# Shaping a minibinder against an Arcicella protein

The target, a carboxypeptidase regulatory-like domain-containing protein from Arcicella: MKRRTFLSALSILPSMLISCGKDEFPDRPTIITGKVIDENNKPIVGIQLVFGGYYLKGFSPIPTFDEIVETDKDGIYKISYIVPRGQAYLKPLGNTQYDLVTFYDIYIWKNNVYEKMSSSAGQIINGETNTFNFQLRKK

The starting binder, a minibinder of 68 residues: GRVGFRINLRGREVDFVAKRDPESILRMLNLVVAAHDLSDDDAARLREEAIRAFEENRGADLIEFDFQ

In silico complex, binder last:
Amino acid sequence: MKRRTFLSALSILPSMLISCGKDEFPDRPTIITGKVIDENNKPIVGIQLVFGGYYLKGFSPIPTFDEIVETDKDGIYKISYIVPRGQAYLKPLGNTQYDLVTFYDIYIWKNNVYEKMSSSAGQIINGETNTFNFQLRKK
Amino acid sequence: GRVGFRINLRGREVDFVAKRDPESILRMLNLVVAAHDLSDDDAARLREEAIRAFEENRGADLIEFDFQ
Repeated sequence: MKRRTFLSALSILPSMLISCGKDEFPDRPTIITGKVIDENNKPIVGIQLVFGGYYLKGFSPIPTFDEIVETDKDGIYKISYIVPRGQAYLKPLGNTQYDLVTFYDIYIWKNNVYEKMSSSAGQIINGETNTFNFQLRKK
Repeated sequence: GRVGFRINLRGREVDFVAKRDPESILRMLNLVVAAHDLSDDDAARLREEAIRAFEENRGADLIEFDFQ
């Protein structure tokens, strides 16, 4: 459901107080897509990625959703979800046999290069198509 | 059953609840890693420490530890 600041902003005073920072909750799906390749630029099938969400209560994350997607035979993943309140994130996990970061450094495509990923993929824009391309490099 | 975690994450109190199994605990830790932008090395250490604390305190309803 789209957050409606209009109902509470009819008074003169609270427009700044109604701002939700960067969060926006459109009723349309958020689409996350991309590919995963190895050091030789070959696609990697069967890589699980988590597309999840949370909001903070203090410093404690409260989960809102948790969706798993896998790369196909061409190394491509795609998932669609209507993101509720809070922030979304995307992180490659691995498969049921291993934690990905035990064996791989995860790189993400930014600014025409693969750079080492931080804790998750970059900013996800709700209600839009977001593309994240990863490269796994053996440790 | 369920187990609670209270982690002093470099001066920040982070709480969560998980099922009493390593997979559920690690899934909740994924949220902590994302929310606090922890590096891969910090995430690996946090995971190891949380699982060790769980295994050393099986049966506890609340597990607490400091993480630097």

The site on the target combines strands and loops. One part offers the rings of Tyr54, Pro61, Pro63 and Tyr89, and the binder's first helix lies against them. Nearby, the target's loop residue Phe59 meets both that helix and the binder's second strand. Polar contacts complete the starting interface: binder Arg27 and Arg47 form salt bridges with target Asp66 and Asp99, respectively, and binder Asp37 hydrogen-bonds to target Ser119.

All structures and binding outcomes here are computational predictions, and none has been measured. Each round alters the best design so far, called the template, and is compared with it.

## Round 1

Q: In the binder's first helix, Val32 rests on target Pro61 and Ala35 on target Tyr54. What happens when V32Y/A35W puts aromatic side chains at both positions?

A: The modelled interaction gets much weaker, and the starting design remains the template. The variant cannot be placed reliably on the target, so its contacts are unknown. Two large rings may not fit where small side chains let the helix sit close, although the loss cannot be assigned to either change alone.

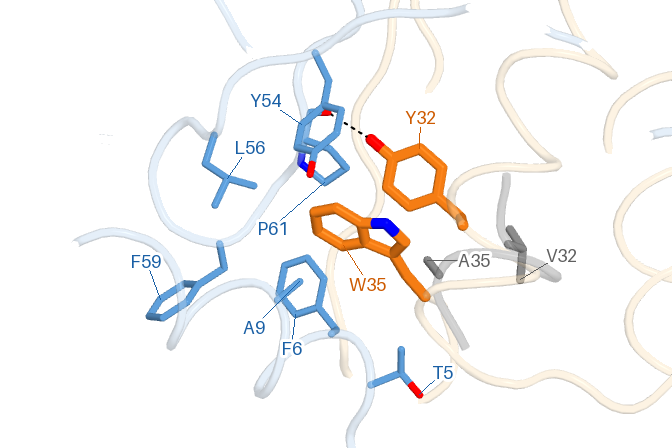
V32Y/A35W, with old side chains in gray, new ones in orange and target residues, including Tyr54, Leu56, Phe59 and Pro61, in blue. Here and below, any dashes link polar atoms that lie close in one sampled model; the text follows the consensus of the predictions, so the two can differ.

## Round 2

Q: Met28, also in the binder's first helix, lies against target Pro63. How does M28Y, which trades a flexible chain for a ring, affect the design?

A: The modelled interaction stays about the same, so the template keeps Met28. Tyr28 still lies against Pro63, and binder Ala35 picks up a contact with target Pro61. Either side chain appears able to cover the proline, with no evident advantage for the ring.

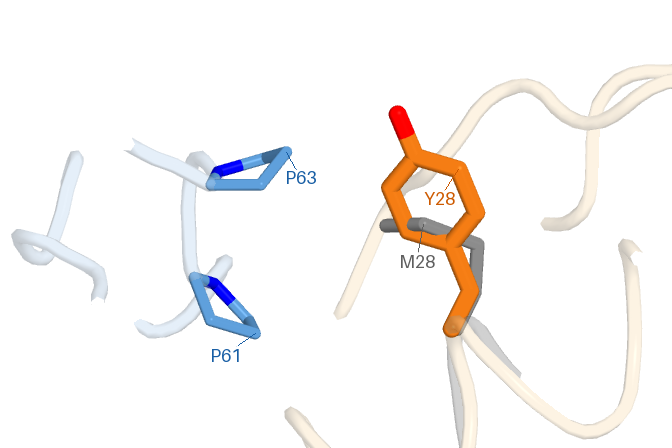
M28Y beside target Pro61 and Pro63.

## Round 3

Q: Binder Arg12, in the second strand, leans on target Phe59, while Ala35 meets target Tyr54. What follows from placing amides at both with R12N/A35Q?

A: The result is a much weaker modelled interaction, and neither change is kept. No trustworthy arrangement of the complex emerges. Asparagine may be too short to cover Phe59 as arginine does, and glutamine may crowd Tyr54. Either could account for the loss.

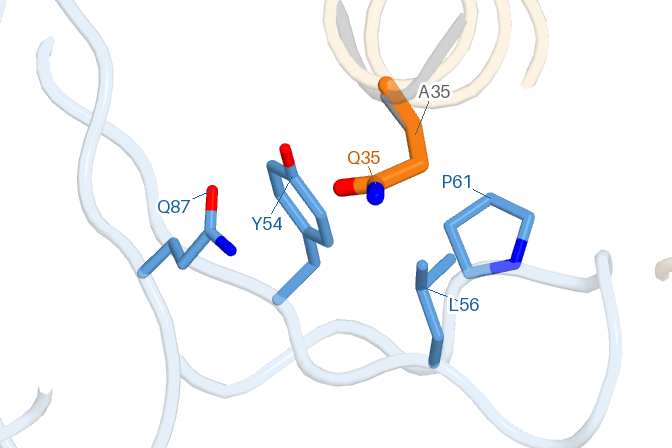
A35Q overlaid on the template's pose, with target Tyr54, Leu56, Pro61 and Gln87.

## Round 4

Q: Glu13, in the binder's second strand, only grazes target Phe59 and Ser60. What does E13L do?

A: It weakens the modelled interaction sharply, and the template stands. The binder's position becomes uncertain, and the slight contacts of Glu13 do not explain so large an effect. A residue that hardly meets the target is not necessarily safe to replace.

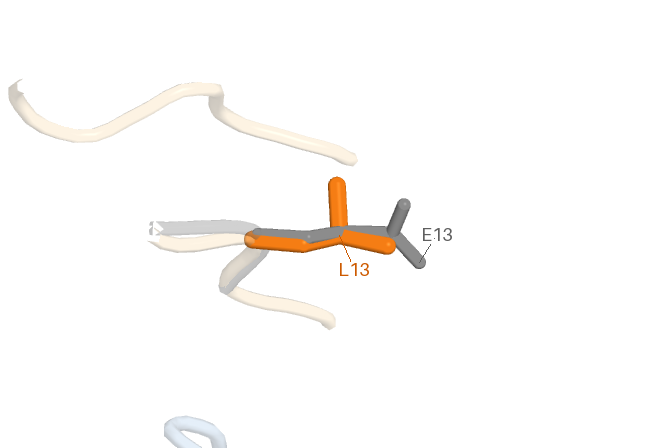
E13L overlaid on the template's pose, with no target residue near enough to draw.

## Round 5

Q: The next binder residue, Val14, sits against the ring of target Phe59. How does the design respond to V14D?

A: The modelled interaction becomes far weaker, so valine stays. There is no dependable structure to inspect, but this single change suggests a simple cause. Aspartate removes a nonpolar partner from Phe59 and substitutes a charge that is costly to shield from water.

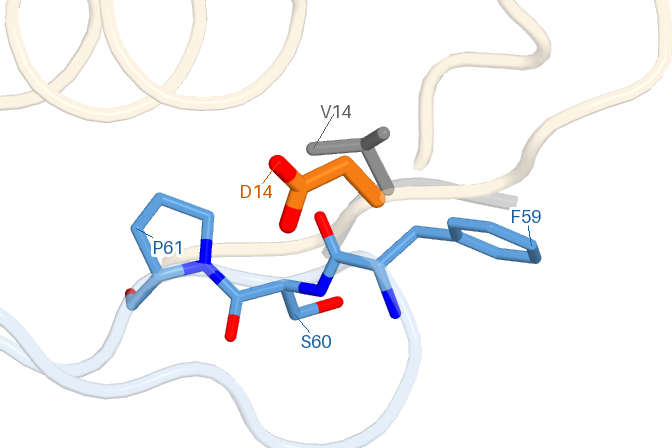
V14D overlaid on the template's pose, near target Phe59, Ser60 and Pro61.

## Round 6

Q: Binder Asp15, in the second strand, hydrogen-bonds through its backbone to target Ser60, and Ala35 touches target Tyr54. What is the effect of D15L/A35S?

A: This pair leaves the modelled interaction much weaker and is dropped. The prediction does not settle on a binding geometry. Leucine could in principle keep a backbone hydrogen bond, so any harm it does may be indirect, while serine's hydroxyl may suit the Tyr54 contact less well than a plain methyl group. The two effects cannot be separated.

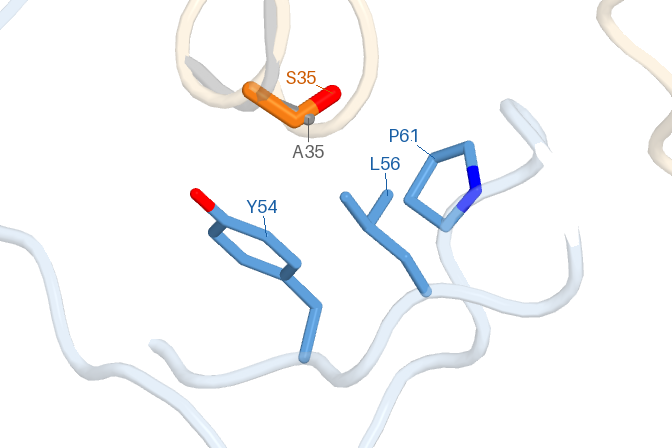
A35S overlaid on the template's pose, with target Tyr54, Leu56 and Pro61.

## Round 7

Q: In the loop after the binder's first helix, Asp37 hydrogen-bonds to target Ser119 and Leu38 brushes the same residue. What comes of D37T/L38V?

A: A large weakening of the modelled interaction follows, and the loop is left as it was. The variant's contacts cannot be read with confidence. Threonine may fail to reproduce the bond to Ser119, or two side chains that branch near the backbone may disturb the loop's shape.

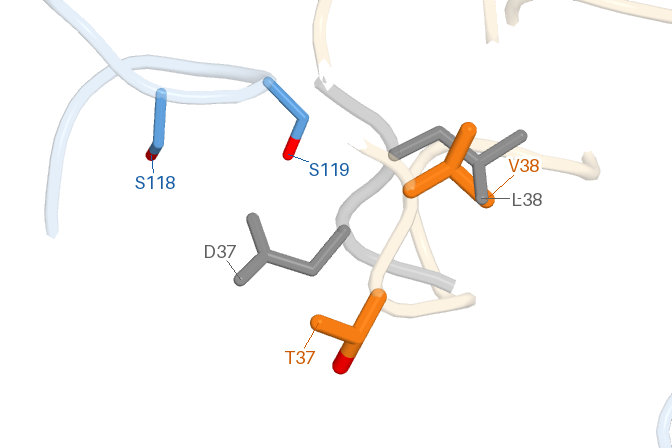
D37T/L38V overlaid on the template's pose, beside target Ser118 and Ser119.

## Round 8

Q: In the binder's first helix, Ser24 has no consistent contact with the target, whereas Leu31 nestles among target Tyr54, Pro61, Pro63 and Tyr89. How does S24A/L31T fare?

A: The modelled interaction gets stronger, and this variant becomes the template. Thr31 keeps the contacts with Tyr54 and Pro61 and forms a hydrogen bond to Tyr89. Binder Met28 and Ala35 now also reach target Pro61, while binder Val33 loses touch with target Ser119.

A smaller, polar residue plausibly engages the tyrosine hydroxyl and lets the helix settle differently. Ala24 still has no regular partner on the target, but alanine favors helices and may share the credit.

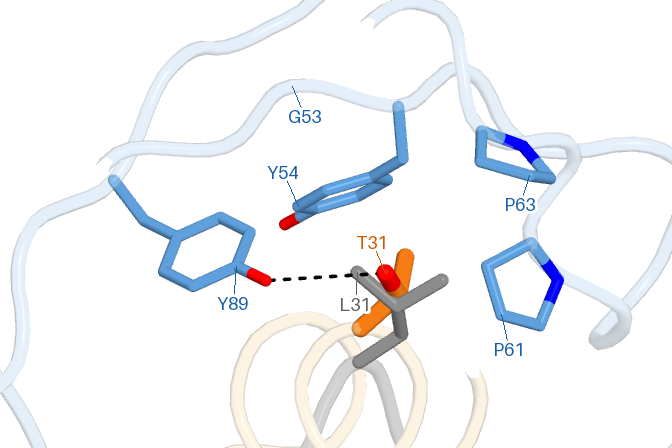
L31T among target Gly53, Tyr54, Pro61, Pro63 and Tyr89.

## Round 9

Q: Binder Val14 contacts target Phe59, and Ala34, in the first helix, contacts target Tyr89. What happens when V14M/A34G lengthens one side chain and removes the other?

A: The modelled interaction is far weaker, and the template carries on without these changes. No convincing placement of the binder is found. Glycine gives up the methyl group against Tyr89 and may loosen the helix, while methionine may fit Phe59 less neatly than valine. Either or both could matter.

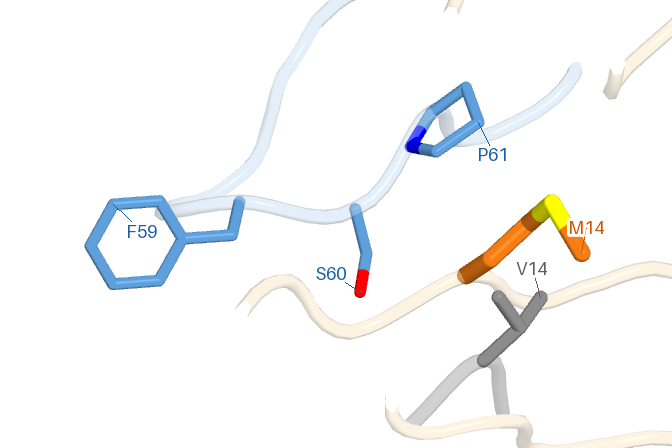
V14M near target Phe59, Ser60 and Pro61.

## Round 10

Q: The methyl group of binder Ala34 lies against target Tyr89. What does the longer, polar side chain of A34Q bring?

A: It makes the modelled interaction much weaker, so alanine is retained. Although the complex is too uncertain to show new contacts, the loss belongs to this position alone. The helix probably passes too close to Tyr89 to accommodate glutamine.

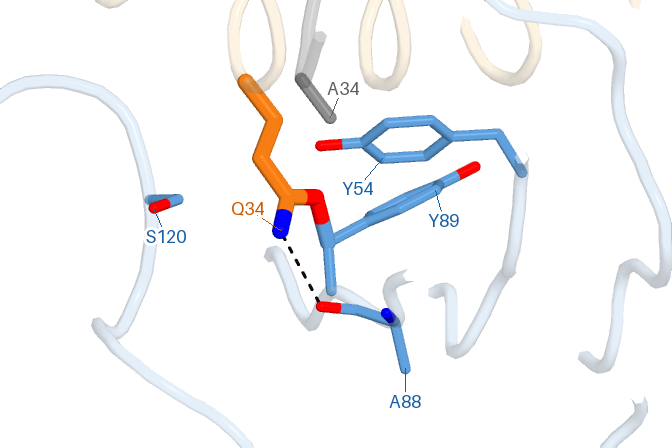
A34Q with target Tyr54, Ala88, Tyr89 and Ser120.

## Round 11

Q: In the template, binder Met28 spans target Pro61 and Pro63, and Asp41, in the second helix, forms a salt bridge with target Lys139. How does M28L/D41S compare?

A: Its modelled interaction is much weaker, and both changes are discarded. The binder has no well-defined position. Serine cannot supply the charge that pairs with Lys139, and branched leucine may fit the prolines poorly. The earlier tolerance of tyrosine at position 28 does not establish that leucine is harmless.

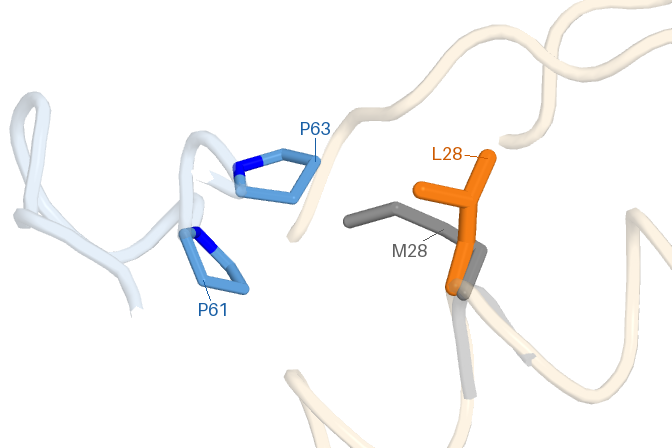
M28L overlaid on the template's pose, beside target Pro61 and Pro63.

## Round 12

Q: Binder Glu13 skims target Phe59 and Ser60, and Arg27, in the first helix, pairs with target Asp66. What results from E13L/R27N?

A: The modelled interaction weakens greatly, with no reliable binding mode, and the template is unchanged. Losing the salt bridge could hurt. However, E13L alone causes a large loss in round 4, so this pair says little about the value of Arg27 itself.

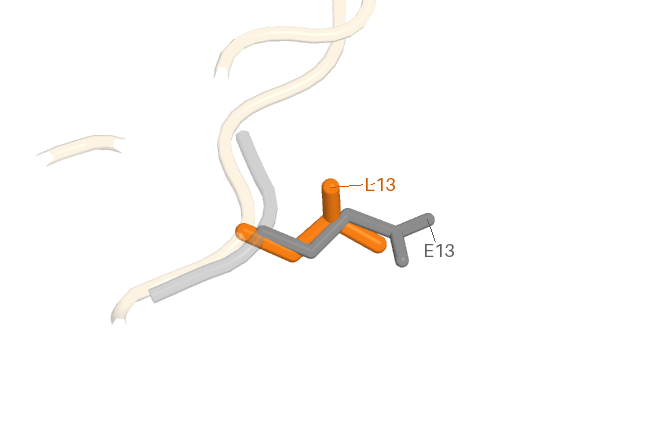
E13L overlaid on the template's pose, where no target residue is close enough to appear.

## Round 13

Q: Asp40, in the binder's second helix, forms a salt bridge with target Lys91 and touches target Val101. Binder Leu62, in the third strand, makes no lasting contact with the target. What does D40F/L62E do?

A: It strengthens the modelled interaction, and both changes enter the template. Phe40 lies against target Val101, Ile106, Met117, Ser118 and Ser119, and its backbone hydrogen-bonds to that of Ser118. There are costs: the bridge to Lys91 disappears, and binder Arg47 sits near that like-charged lysine. Binder Asp41 also loses its bridge to target Lys139, and binder Met28 its contact with target Pro61.

Covering this partly hydrophobic patch with a ring probably outweighs those losses. The contacts point to Phe40, though Glu62, which has no steady partner on the target, may contribute indirectly.

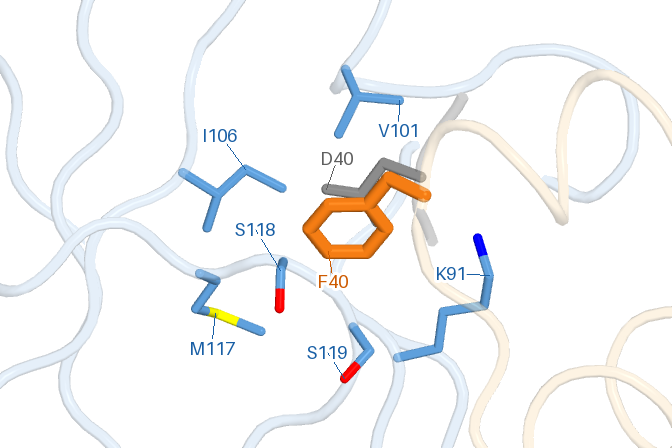
D40F among target Lys91, Val101, Ile106, Met117, Ser118 and Ser119.

## Round 14

Q: Binder Glu13 still makes only glancing contact with target Phe59 and Ser60. What is the outcome of E13V?

A: The modelled interaction is essentially unchanged, and the template keeps glutamate. Val13 touches the same residues just as lightly. The charge is therefore dispensable in this template. Valine's liking for strands might distinguish it from leucine, but the two are tried on different templates, and the contacts do not settle the matter.

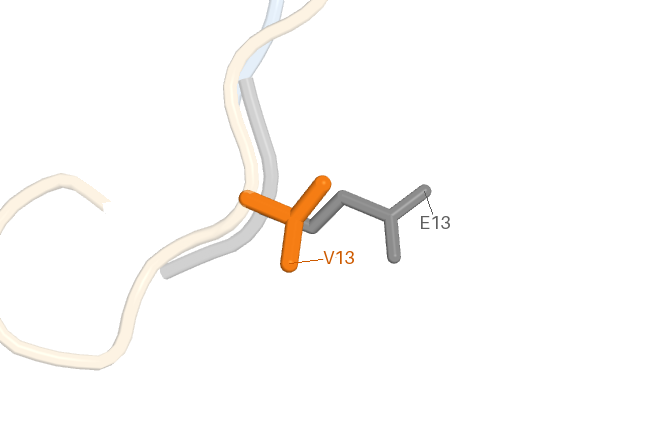
E13V, with no target residue within drawing distance.

## Round 15

Q: With binder Glu13 at the fringe of target Phe59 and Ser60, and binder Val14 against Phe59, how does E13G/V14F perform?

A: The modelled interaction gets far weaker, and the pair is not adopted. Phe14 contacts Phe59 and Ser60, while Gly13 just brushes Phe59. Binder Asp15 gains a hydrogen bond to Ser60 and binder Phe40 reaches target Leu93, but binder Val32 parts from target Pro61.

Glycine may destabilize the strand, or the larger ring may displace the neighboring helix. Added contacts do not guarantee stronger predicted binding.

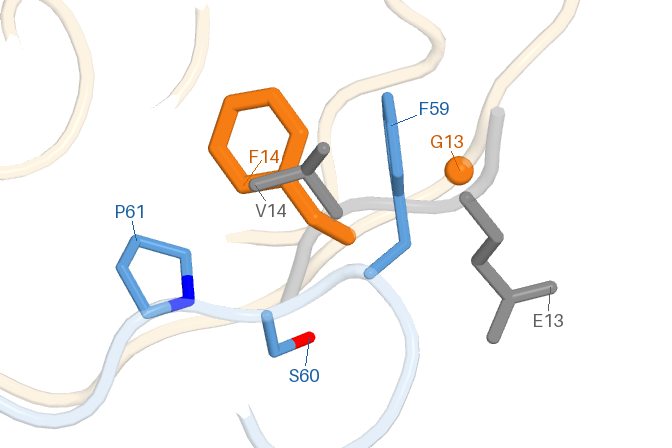
E13G/V14F beside target Phe59, Ser60 and Pro61.

## Round 16

Q: In the current template, binder Thr31 rests on target Tyr54 and Pro61, and its earlier hydrogen bond to target Tyr89 is no longer evident. What happens with T31H?

A: The modelled interaction grows stronger, and His31 joins the template. It hydrogen-bonds to the backbone of target Gly53, lies against Pro61, Pro63 and Tyr89, and bonds to Tyr89 through both its side chain and its backbone. The close approach of binder Arg47 to target Lys91 also disappears.

Histidine seems to combine packing like leucine's with a capacity for hydrogen bonds like threonine's, which suits a spot where rings sit beside polar groups.

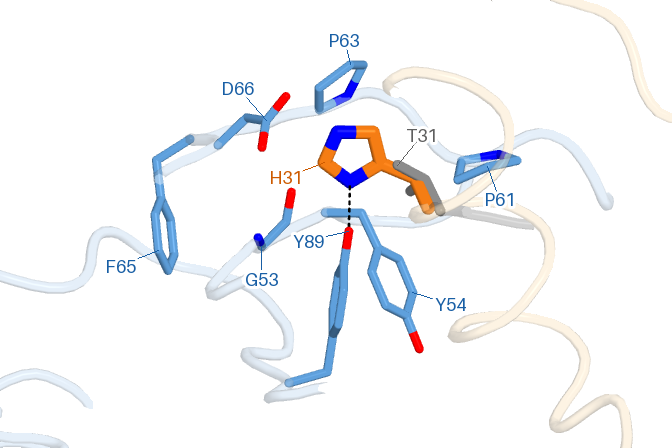
T31H among target Gly53, Tyr54, Pro61, Pro63, Phe65, Asp66 and Tyr89.

## The resulting design

The best design overall comes from round 16 and carries S24A/L31H/D40F/L62E relative to the start. Its modelled interaction is far stronger than the starting binder's, and its interface is predicted with confidence.

Its sequence: GRVGFRINLRGREVDFVAKRDPEAILRMLNHVVAAHDLSFDDAARLREEAIRAFEENRGADEIEFDFQ

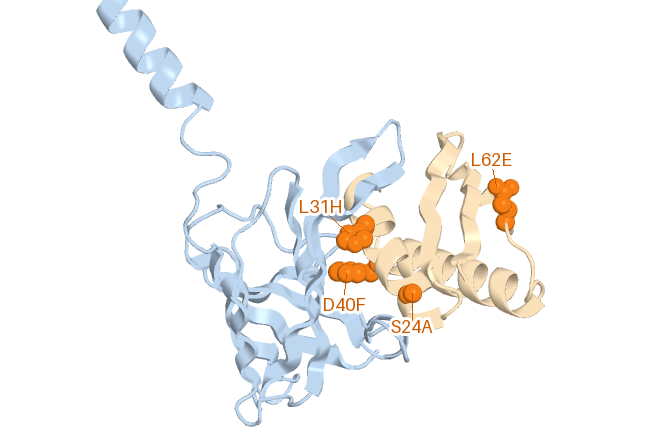
The whole final complex, with the target in pale blue, the binder in pale orange and the side chains that differ from the start as orange spheres.

## What this target wants

The predictions favor a side chain at binder position 31 that both packs and hydrogen-bonds, with histidine the best of those tried. At position 40 they favor phenylalanine against target Val101, Ile106 and Met117, although that change is tested only together with L62E.

Along the first helix, the favored design keeps compact nonpolar residues, Val32, Ala34 and Ala35, against target Tyr54, Pro61 and Tyr89, while position 28 accepts methionine or tyrosine over target Pro63. Binder Arg12, Val14 and His36 surround target Phe59, and binder Asp15 and Asp37 hydrogen-bond to target Ser60 and Ser119. In the final model, binder Arg27, Asp41 and Arg47 pair with target Asp66, Lys139 and Asp99, respectively, though no round isolates the worth of these bridges.

The predictions argue most directly against aspartate at binder position 14, glutamine at 34 and leucine at 13. Paired changes also suggest caution with bulky or polar replacements for Ala35, larger residues at 14 and 32, glycine in the contacting strand or helix, and alterations to the loop at 37 and 38.